Engineer: The target is VPS37 C-terminal domain-containing protein from Leucosporidium creatinivorum.
Target sequence: MQNSDLDALLAQLRQSQDAPPAPAPAPAPPTQLQPAPSQAQLDALLSSLSPAAPTSRTRDVTTLSFPESIPILQSLALDSHFLASVVRLRERQDEEEVKLRDERAKIEQECKRKGLSAPAVSSKLRLWDREALARWKKLQGDQQVQLQELGVPTFYRTRNESALKKQERVMSVLLGFLDDEQD
Starting binder sequence: SKIKEKMLEFAEKQFQKGMKKLLEMEKEVKKEAKKSGIITEEEVTDIFDDMLVILTQELIDIMKFIRRL
The structures and binding verdicts here are all computed predictions; none of them has been measured. First step: is Q57L, on the binder's helix 2, a gain-of-affinity substitution?

Analyst: No, predicted affinity is about unchanged, so the starting design stays the template. There, binder Q57 hydrogen-bonds to the target's S172. L57 gives that up and makes only light contact with the target's S172, V173 and G176. Elsewhere I60 picks up D180, while F15 loses I70, M63 loses F177 and R67 loses its salt bridge with E181. A plausible reading is that a greasy side chain suits this spot about as well as a polar one, since the lost hydrogen bond costs little overall.

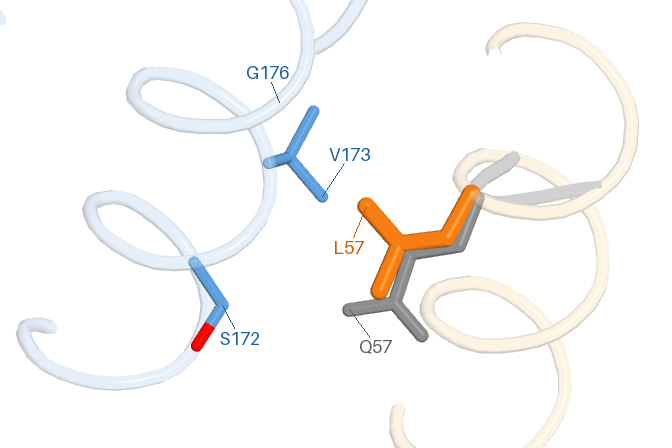
Close-up of Q57L, with the old side chain in gray, the new one in orange and the target's S172, V173 and G176 in blue. Each close-up shows one of several predicted models, with close polar atoms joined by dashes; the discussion ignores those that don't recur across predictions.

Engineer: Next come two swaps on helix 1, E12Y + M19W. Would they hurt how this binder sticks to the target?

Analyst: Yes, the pair is predicted to hurt, and the template stays as it was. In the template, E12 hydrogen-bonds to the target's Q74 and M19 rests against P67. Y12 merely grazes Q74, and W19 leaves P67 for I70. The binder also shifts in the model, and F15, M63 and R67 lose their contacts with I70, F177 and E181. Perhaps the two bulky rings don't fit without moving the helix, but the swaps came together, so neither can be singled out.

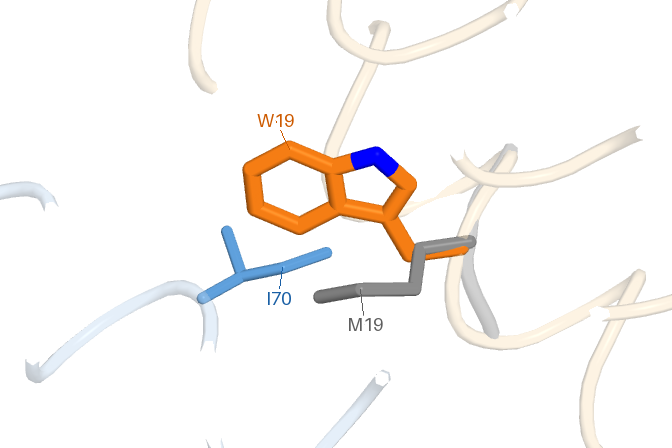
Close-up of M19W beside the target's I70.

Engineer: I60V now, on helix 2. Is the interaction with the target likely to be reinforced by it?

Analyst: No, it is likely left about as it is, by this prediction, and the template doesn't change. I60 sits against the target's G176 and F177, and V60 still reaches both. The pose moves somewhat and M63 loses F177. Valine is only slightly smaller than isoleucine and just as nonpolar, which probably explains why so little changes.

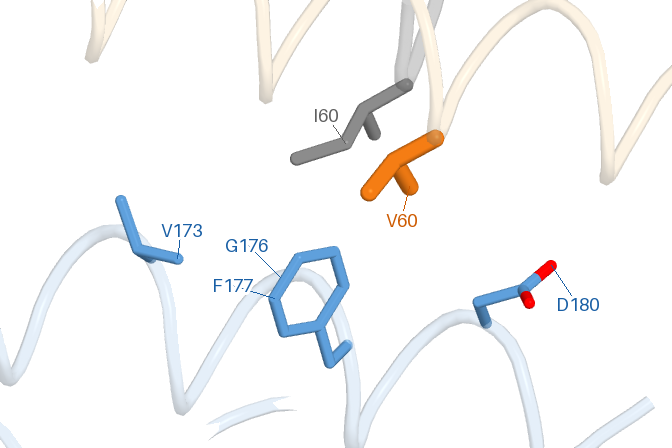
Close-up of I60V near the target's V173, G176, F177 and D180.

Engineer: Staying on helix 2, would L59Y be a gain or a loss for binding to the target?

Analyst: A gain, in the prediction, and a plain one. L59Y is carried forward, so the template now has Y59. The contacts don't explain it: L59 only brushes the target's Q74, and so does Y59. The pose shifts as well, which may matter more than anything the tyrosine touches directly.

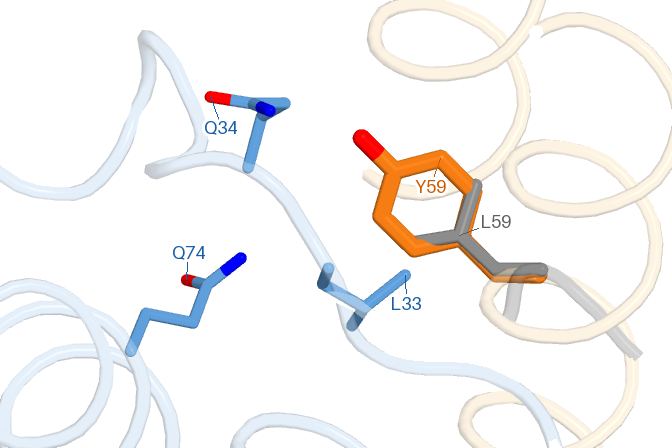
Close-up of L59Y near the target's L33, Q34 and Q74.

Engineer: On that new template, three swaps together: E12Q + Q16E on helix 1 and D61E on helix 2. Is this a gain-of-affinity combination?

Analyst: No, modelled affinity is about unchanged, and the template keeps its Y59 form. In this template E12, Q16 and D61 have no lasting contact with the target. Q12 gains a hydrogen bond to the target's Q74, while E16 and E61 still touch nothing steadily. Against that, D46 loses a salt bridge with K165 as the pose moves. The gain and the loss may roughly cancel, though the grouping hides what each swap does.

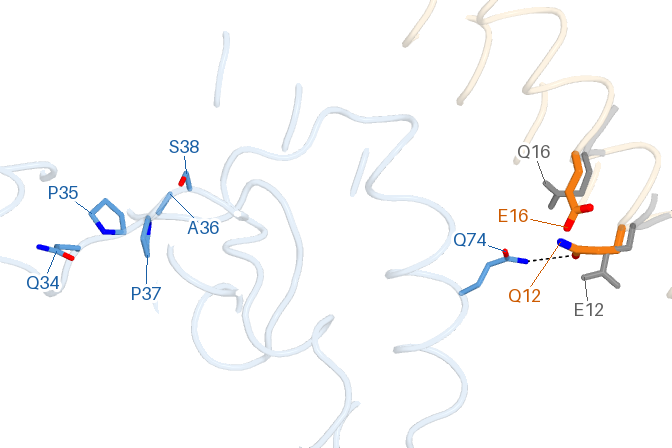
Close-up of E12Q and Q16E near the target's Q34, P35, A36, P37, S38 and Q74.

Engineer: Back to position 19 on helix 1, with M19F alone. Would it hurt how the binder sticks to the target?

Analyst: No, likely no real effect is the computed answer, and the template stands. M19 here has only light contact with the target's L42 and I70. F19 settles against P67 instead, and in the shifted pose Q57's side chain gains a hydrogen bond to the backbone of S172. Both residues are large and nonpolar, so this surface seems able to take either.

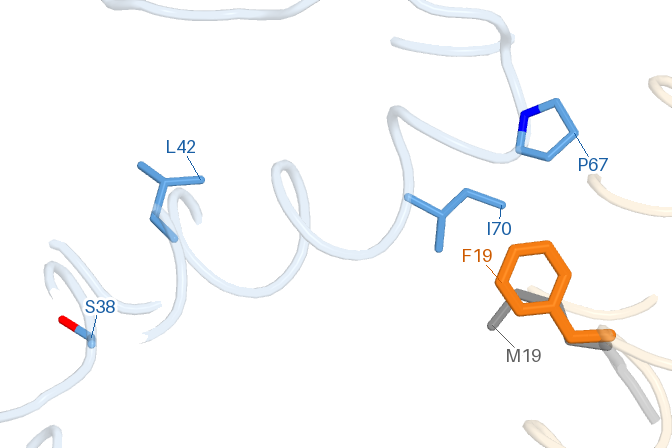
Close-up of M19F near the target's S38, L42, P67 and I70.

Engineer: Two swaps on helix 2, V53L + Q57L. Is the interaction with the target likely to be reinforced by them?

Analyst: Yes, likely reinforced, and plainly so in the prediction. Both swaps join the template, which now carries L53, L57 and Y59. V53 touches the target's F66, R169 and V173; L53 keeps the first two. Q57 gives up its hydrogen bond to S172, and L57 just skims S172 and V173. Nearby, T56 trades F177 for I70. These contacts don't account for the gain. Q57L alone came out level on the starting design, which hints that V53L or the pairing matters, but V53L is never tried by itself.

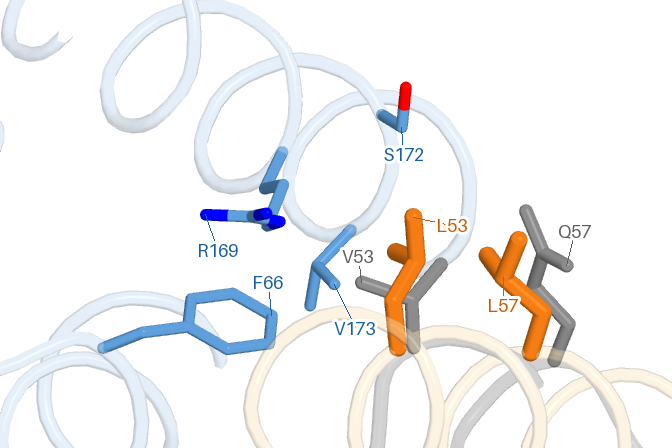
Close-up of V53L and Q57L near the target's F66, R169, S172 and V173.

Engineer: A single swap on helix 1, then: F15I. Would that be a gain or a loss for binding to the target?

Analyst: A loss, and a large one by prediction, so F15 stays in the template. F15 lies against the target's I70, whereas I15 makes no lasting contact with the target at all, and the pose shifts. Isoleucine is nonpolar too, so greasiness alone doesn't seem to be enough; the likelier need is the size and flat ring of phenylalanine. Since this swap is alone, the loss can be laid at position 15.

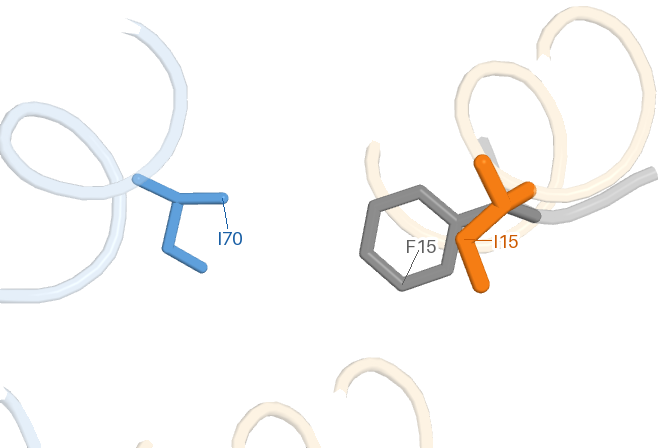
Close-up of F15I beside the target's I70.

Engineer: Two residues along the same helix, K17I. Is it a gain-of-affinity substitution?

Analyst: No, predicted affinity is about unchanged, and K17 remains in the template. Neither K17 nor I17 has a steady contact with the target. With nothing touching it, the position probably has little direct say in binding, even when a charge is exchanged for a greasy side chain.

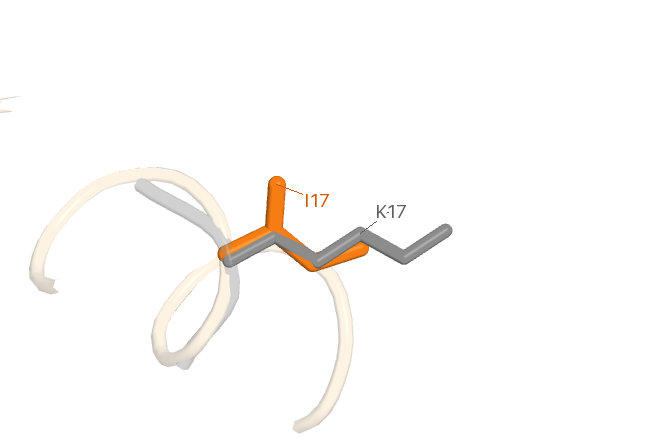
Close-up of K17I, with no target residue close enough to be drawn.

Engineer: Now a neighbouring pair on helix 2, D49P + D50S. Would these hurt how the binder sticks to the target?

Analyst: Yes, they're predicted to hurt, and badly. The template keeps both aspartates. D49 and D50 each form a salt bridge with the target's R169, and D49 also lies against F66. For the variant, the model can't settle on a trustworthy placement, so no new contacts can be read. Two negative charges facing an arginine are gone, and proline tends to break a helix; either could be behind the collapse, and the pair doesn't separate them.

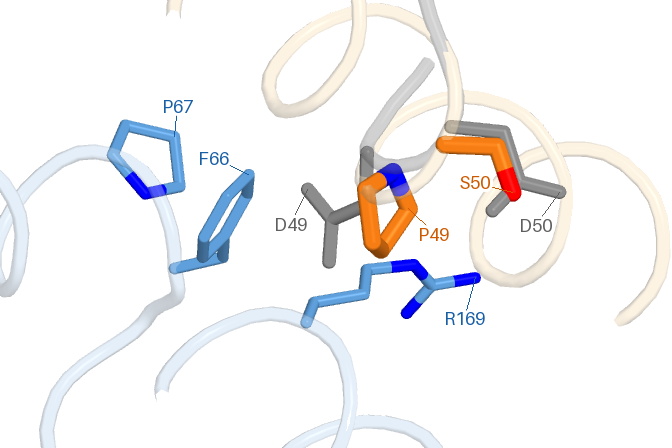
Close-up of D49P and D50S, with the variant laid onto the earlier design's pose near the target's F66, P67 and R169.

Engineer: Three swaps on the binder next: E12Q + K20G + V29A. Is the interaction with the target likely to be reinforced?

Analyst: No, likely left about as is, going by the model, and the template isn't updated. E12, K20 and V29 have no lasting target contact in it. Q12 grazes the target's P30, while G20 and A29 still touch nothing steadily, though the pose shifts. The simplest inference is that swaps away from the interface have little to gain or lose there.

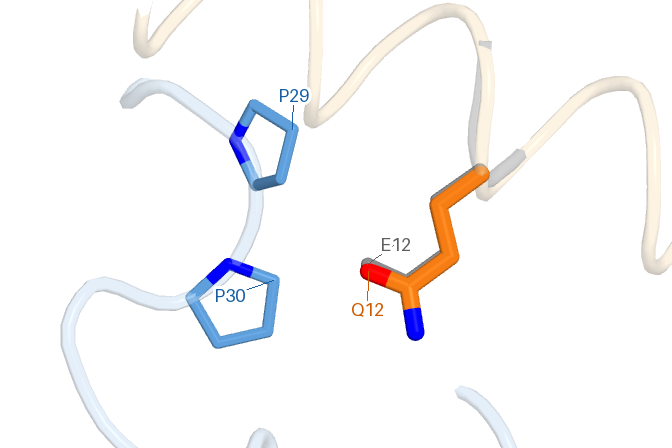
Close-up of E12Q near the target's P29 and P30.

Engineer: E12Q again, this time with two helix 2 swaps: E12Q + T56M + E58A. Would this be a gain or a loss for binding to the target?

Analyst: A gain, plainly, in the prediction. All three swaps are carried forward, so the template now has Q12, L53, M56, L57, A58 and Y59. T56 touches the target's I70 and V173; M56 reaches those plus Q74 and F177. Positions 12 and 58 make no steady contact before or after. L53 adds S172, and K64's side chain gains a hydrogen bond to the backbone of G176, while M63 loses F177 and R67 loses its salt bridge with D180. The longer, greasier methionine is the likeliest contributor, but the three swaps aren't separated.

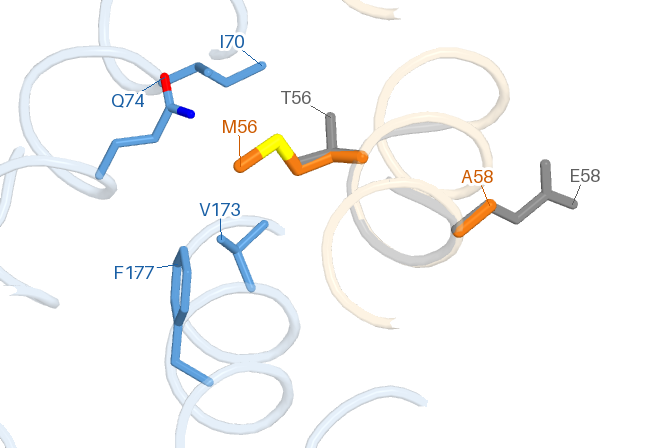
Close-up of T56M and E58A near the target's I70, Q74, V173 and F177.

Engineer: From that template, M19R on helix 1 with Y59W on helix 2. Is M19R + Y59W a gain-of-affinity combination?

Analyst: No, it reduces predicted affinity, and the template keeps M19 and Y59. M19 lies against the target's P37 and I70. R19 leaves both, and its side chain hydrogen-bonds to the backbone of P67 instead. W59 actually gains contact with Q74 and F177, where Y59 only brushes Q74. Putting a charge where a greasy side chain sat is a reasonable suspect, but the tryptophan can't be cleared, and the pose moves too.

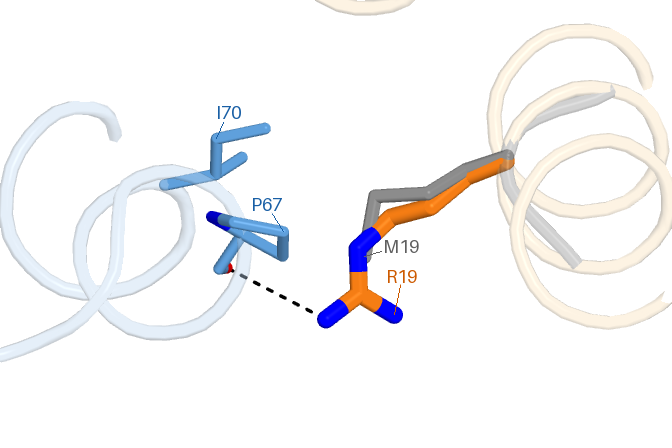
Close-up of M19R near the target's P67 and I70.

Engineer: Two aromatic swaps on helix 2, M56W + M63F. Would they hurt how this binder sticks to the target?

Analyst: Yes, the prediction is a large loss, and both methionines stay in the template. W56 touches the same four target residues as M56: I70, Q74, V173 and F177. F63 loses the light contact M63 has with F177. That small change doesn't explain so big a drop. Tryptophan's bulk may strain a space that flexible methionine fills easily, though F63 could share the blame.

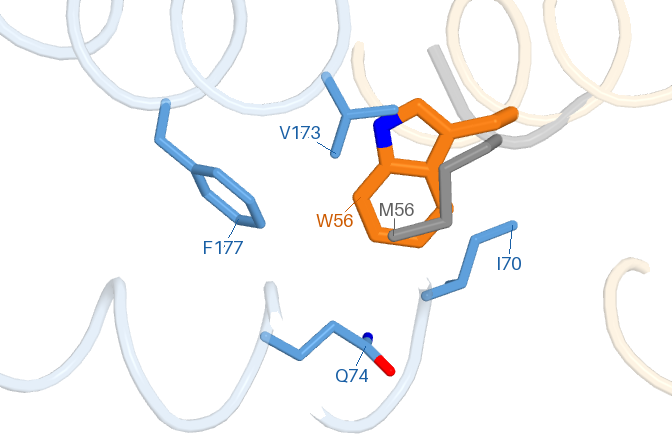
Close-up of M56W near the target's I70, Q74, V173 and F177.

Engineer: Further along helix 2, I60A + R68M. Is the interaction with the target likely to be reinforced by these?

Analyst: No, likely undermined, on the model's reckoning, so the template holds. I60 rests against the target's F177, and A60 still does. R68 and M68 have no steady contact. Q12 gains a hydrogen bond to Q74 and Y59 gains F177, but L52 loses I70 as the pose shifts. Alanine is much smaller than isoleucine, so it probably fills less space beside F177; valine, closer in size, came out level earlier. The R68M swap keeps that from being certain.

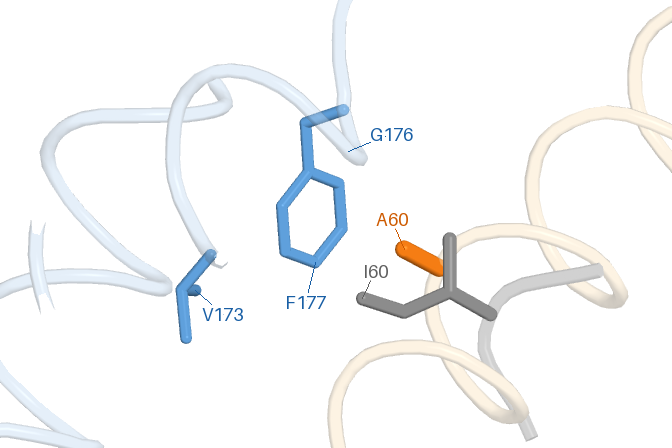
Close-up of I60A near the target's V173, G176 and F177.

Engineer: Three swaps on helix 2 now, D50A + L57I + K64I. Would they be a gain or a loss for binding to the target?

Analyst: A loss, predicted to be large, and none of them enters the template. D50 has a salt bridge with the target's R169, which A50 can only graze. L57's light contacts with S172, V173 and G176 vanish with I57. K64 loses its hydrogen bond to the backbone of G176 and its contact with F177, and I64 sits against D180 instead. Losing charged and polar partners at two positions is the likely trouble, but the shares can't be divided.

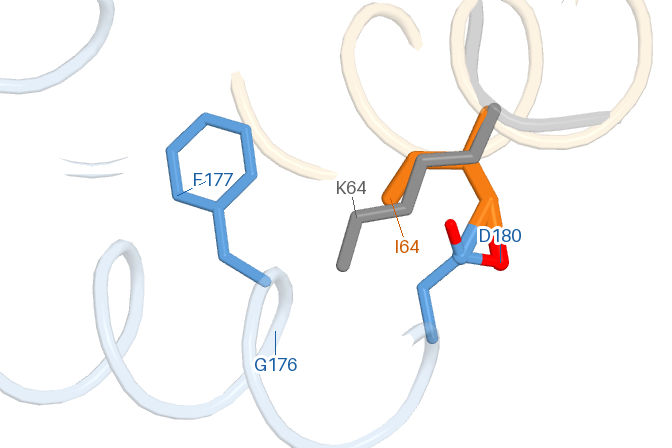
Close-up of K64I near the target's G176, F177 and D180.

Engineer: And L52K + K64R, also on helix 2. Is this a gain-of-affinity pair?

Analyst: No, it reduces predicted affinity, again by a lot, and the template stays put. L52 lies against the target's F66, P67 and I70; K52 keeps the first two and drops I70. R64 loses K64's hydrogen bond to the backbone of G176 and its contact with F177, resting against D180. The pose shifts and L23 loses P67. A charge placed in a greasy patch probably hurts, but R64 may contribute.

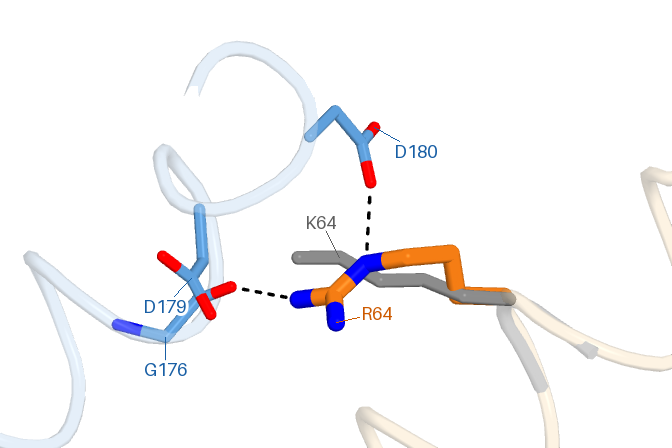
Close-up of K64R near the target's G176, D179 and D180.

Engineer: Which design ends up best, then?

Analyst: The template from E12Q + T56M + E58A, which also carries L59Y, V53L and Q57L. It is predicted to bind far better than the starting design.
Final binder sequence: SKIKEKMLEFAQKQFQKGMKKLLEMEKEVKKEAKKSGIITEEEVTDIFDDMLLILMLAYIDIMKFIRRL

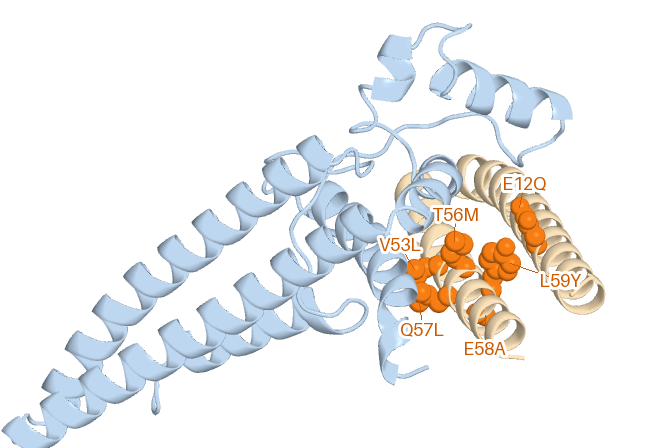
The whole final complex, with the target in pale blue, the binder in pale orange and the side chains that differ from the start as orange spheres.

Engineer: So what does this target want from a binder?

Analyst: The predictions favor a greasy stripe flanked by acids. F15, M19, L23, L52, L53, M56 and I60 cover the target's F66, P67, I70, V173 and F177. Position 15 has the clearest lesson: keep phenylalanine, because isoleucine alone brings a large predicted loss. Position 19 accepts methionine or phenylalanine, while tryptophan and arginine appear only in losing pairs. Position 60 tolerates valine, but alanine looks too small. At 56, methionine comes with a gain and tryptophan with a large loss, both in company. At 52, leucine is the safer choice over lysine.

Beside that stripe, D46, D49 and D50 face the target's R169, and both combinations that remove acids there do far worse, so keep them, and avoid proline within the helix. Keep K64 as well: isoleucine and arginine each lose its bond to G176, though always alongside other swaps. Tyrosine at 59 helps for reasons the contacts don't show. Positions that touch nothing, such as 17, look free to vary, but expect little predicted gain from them.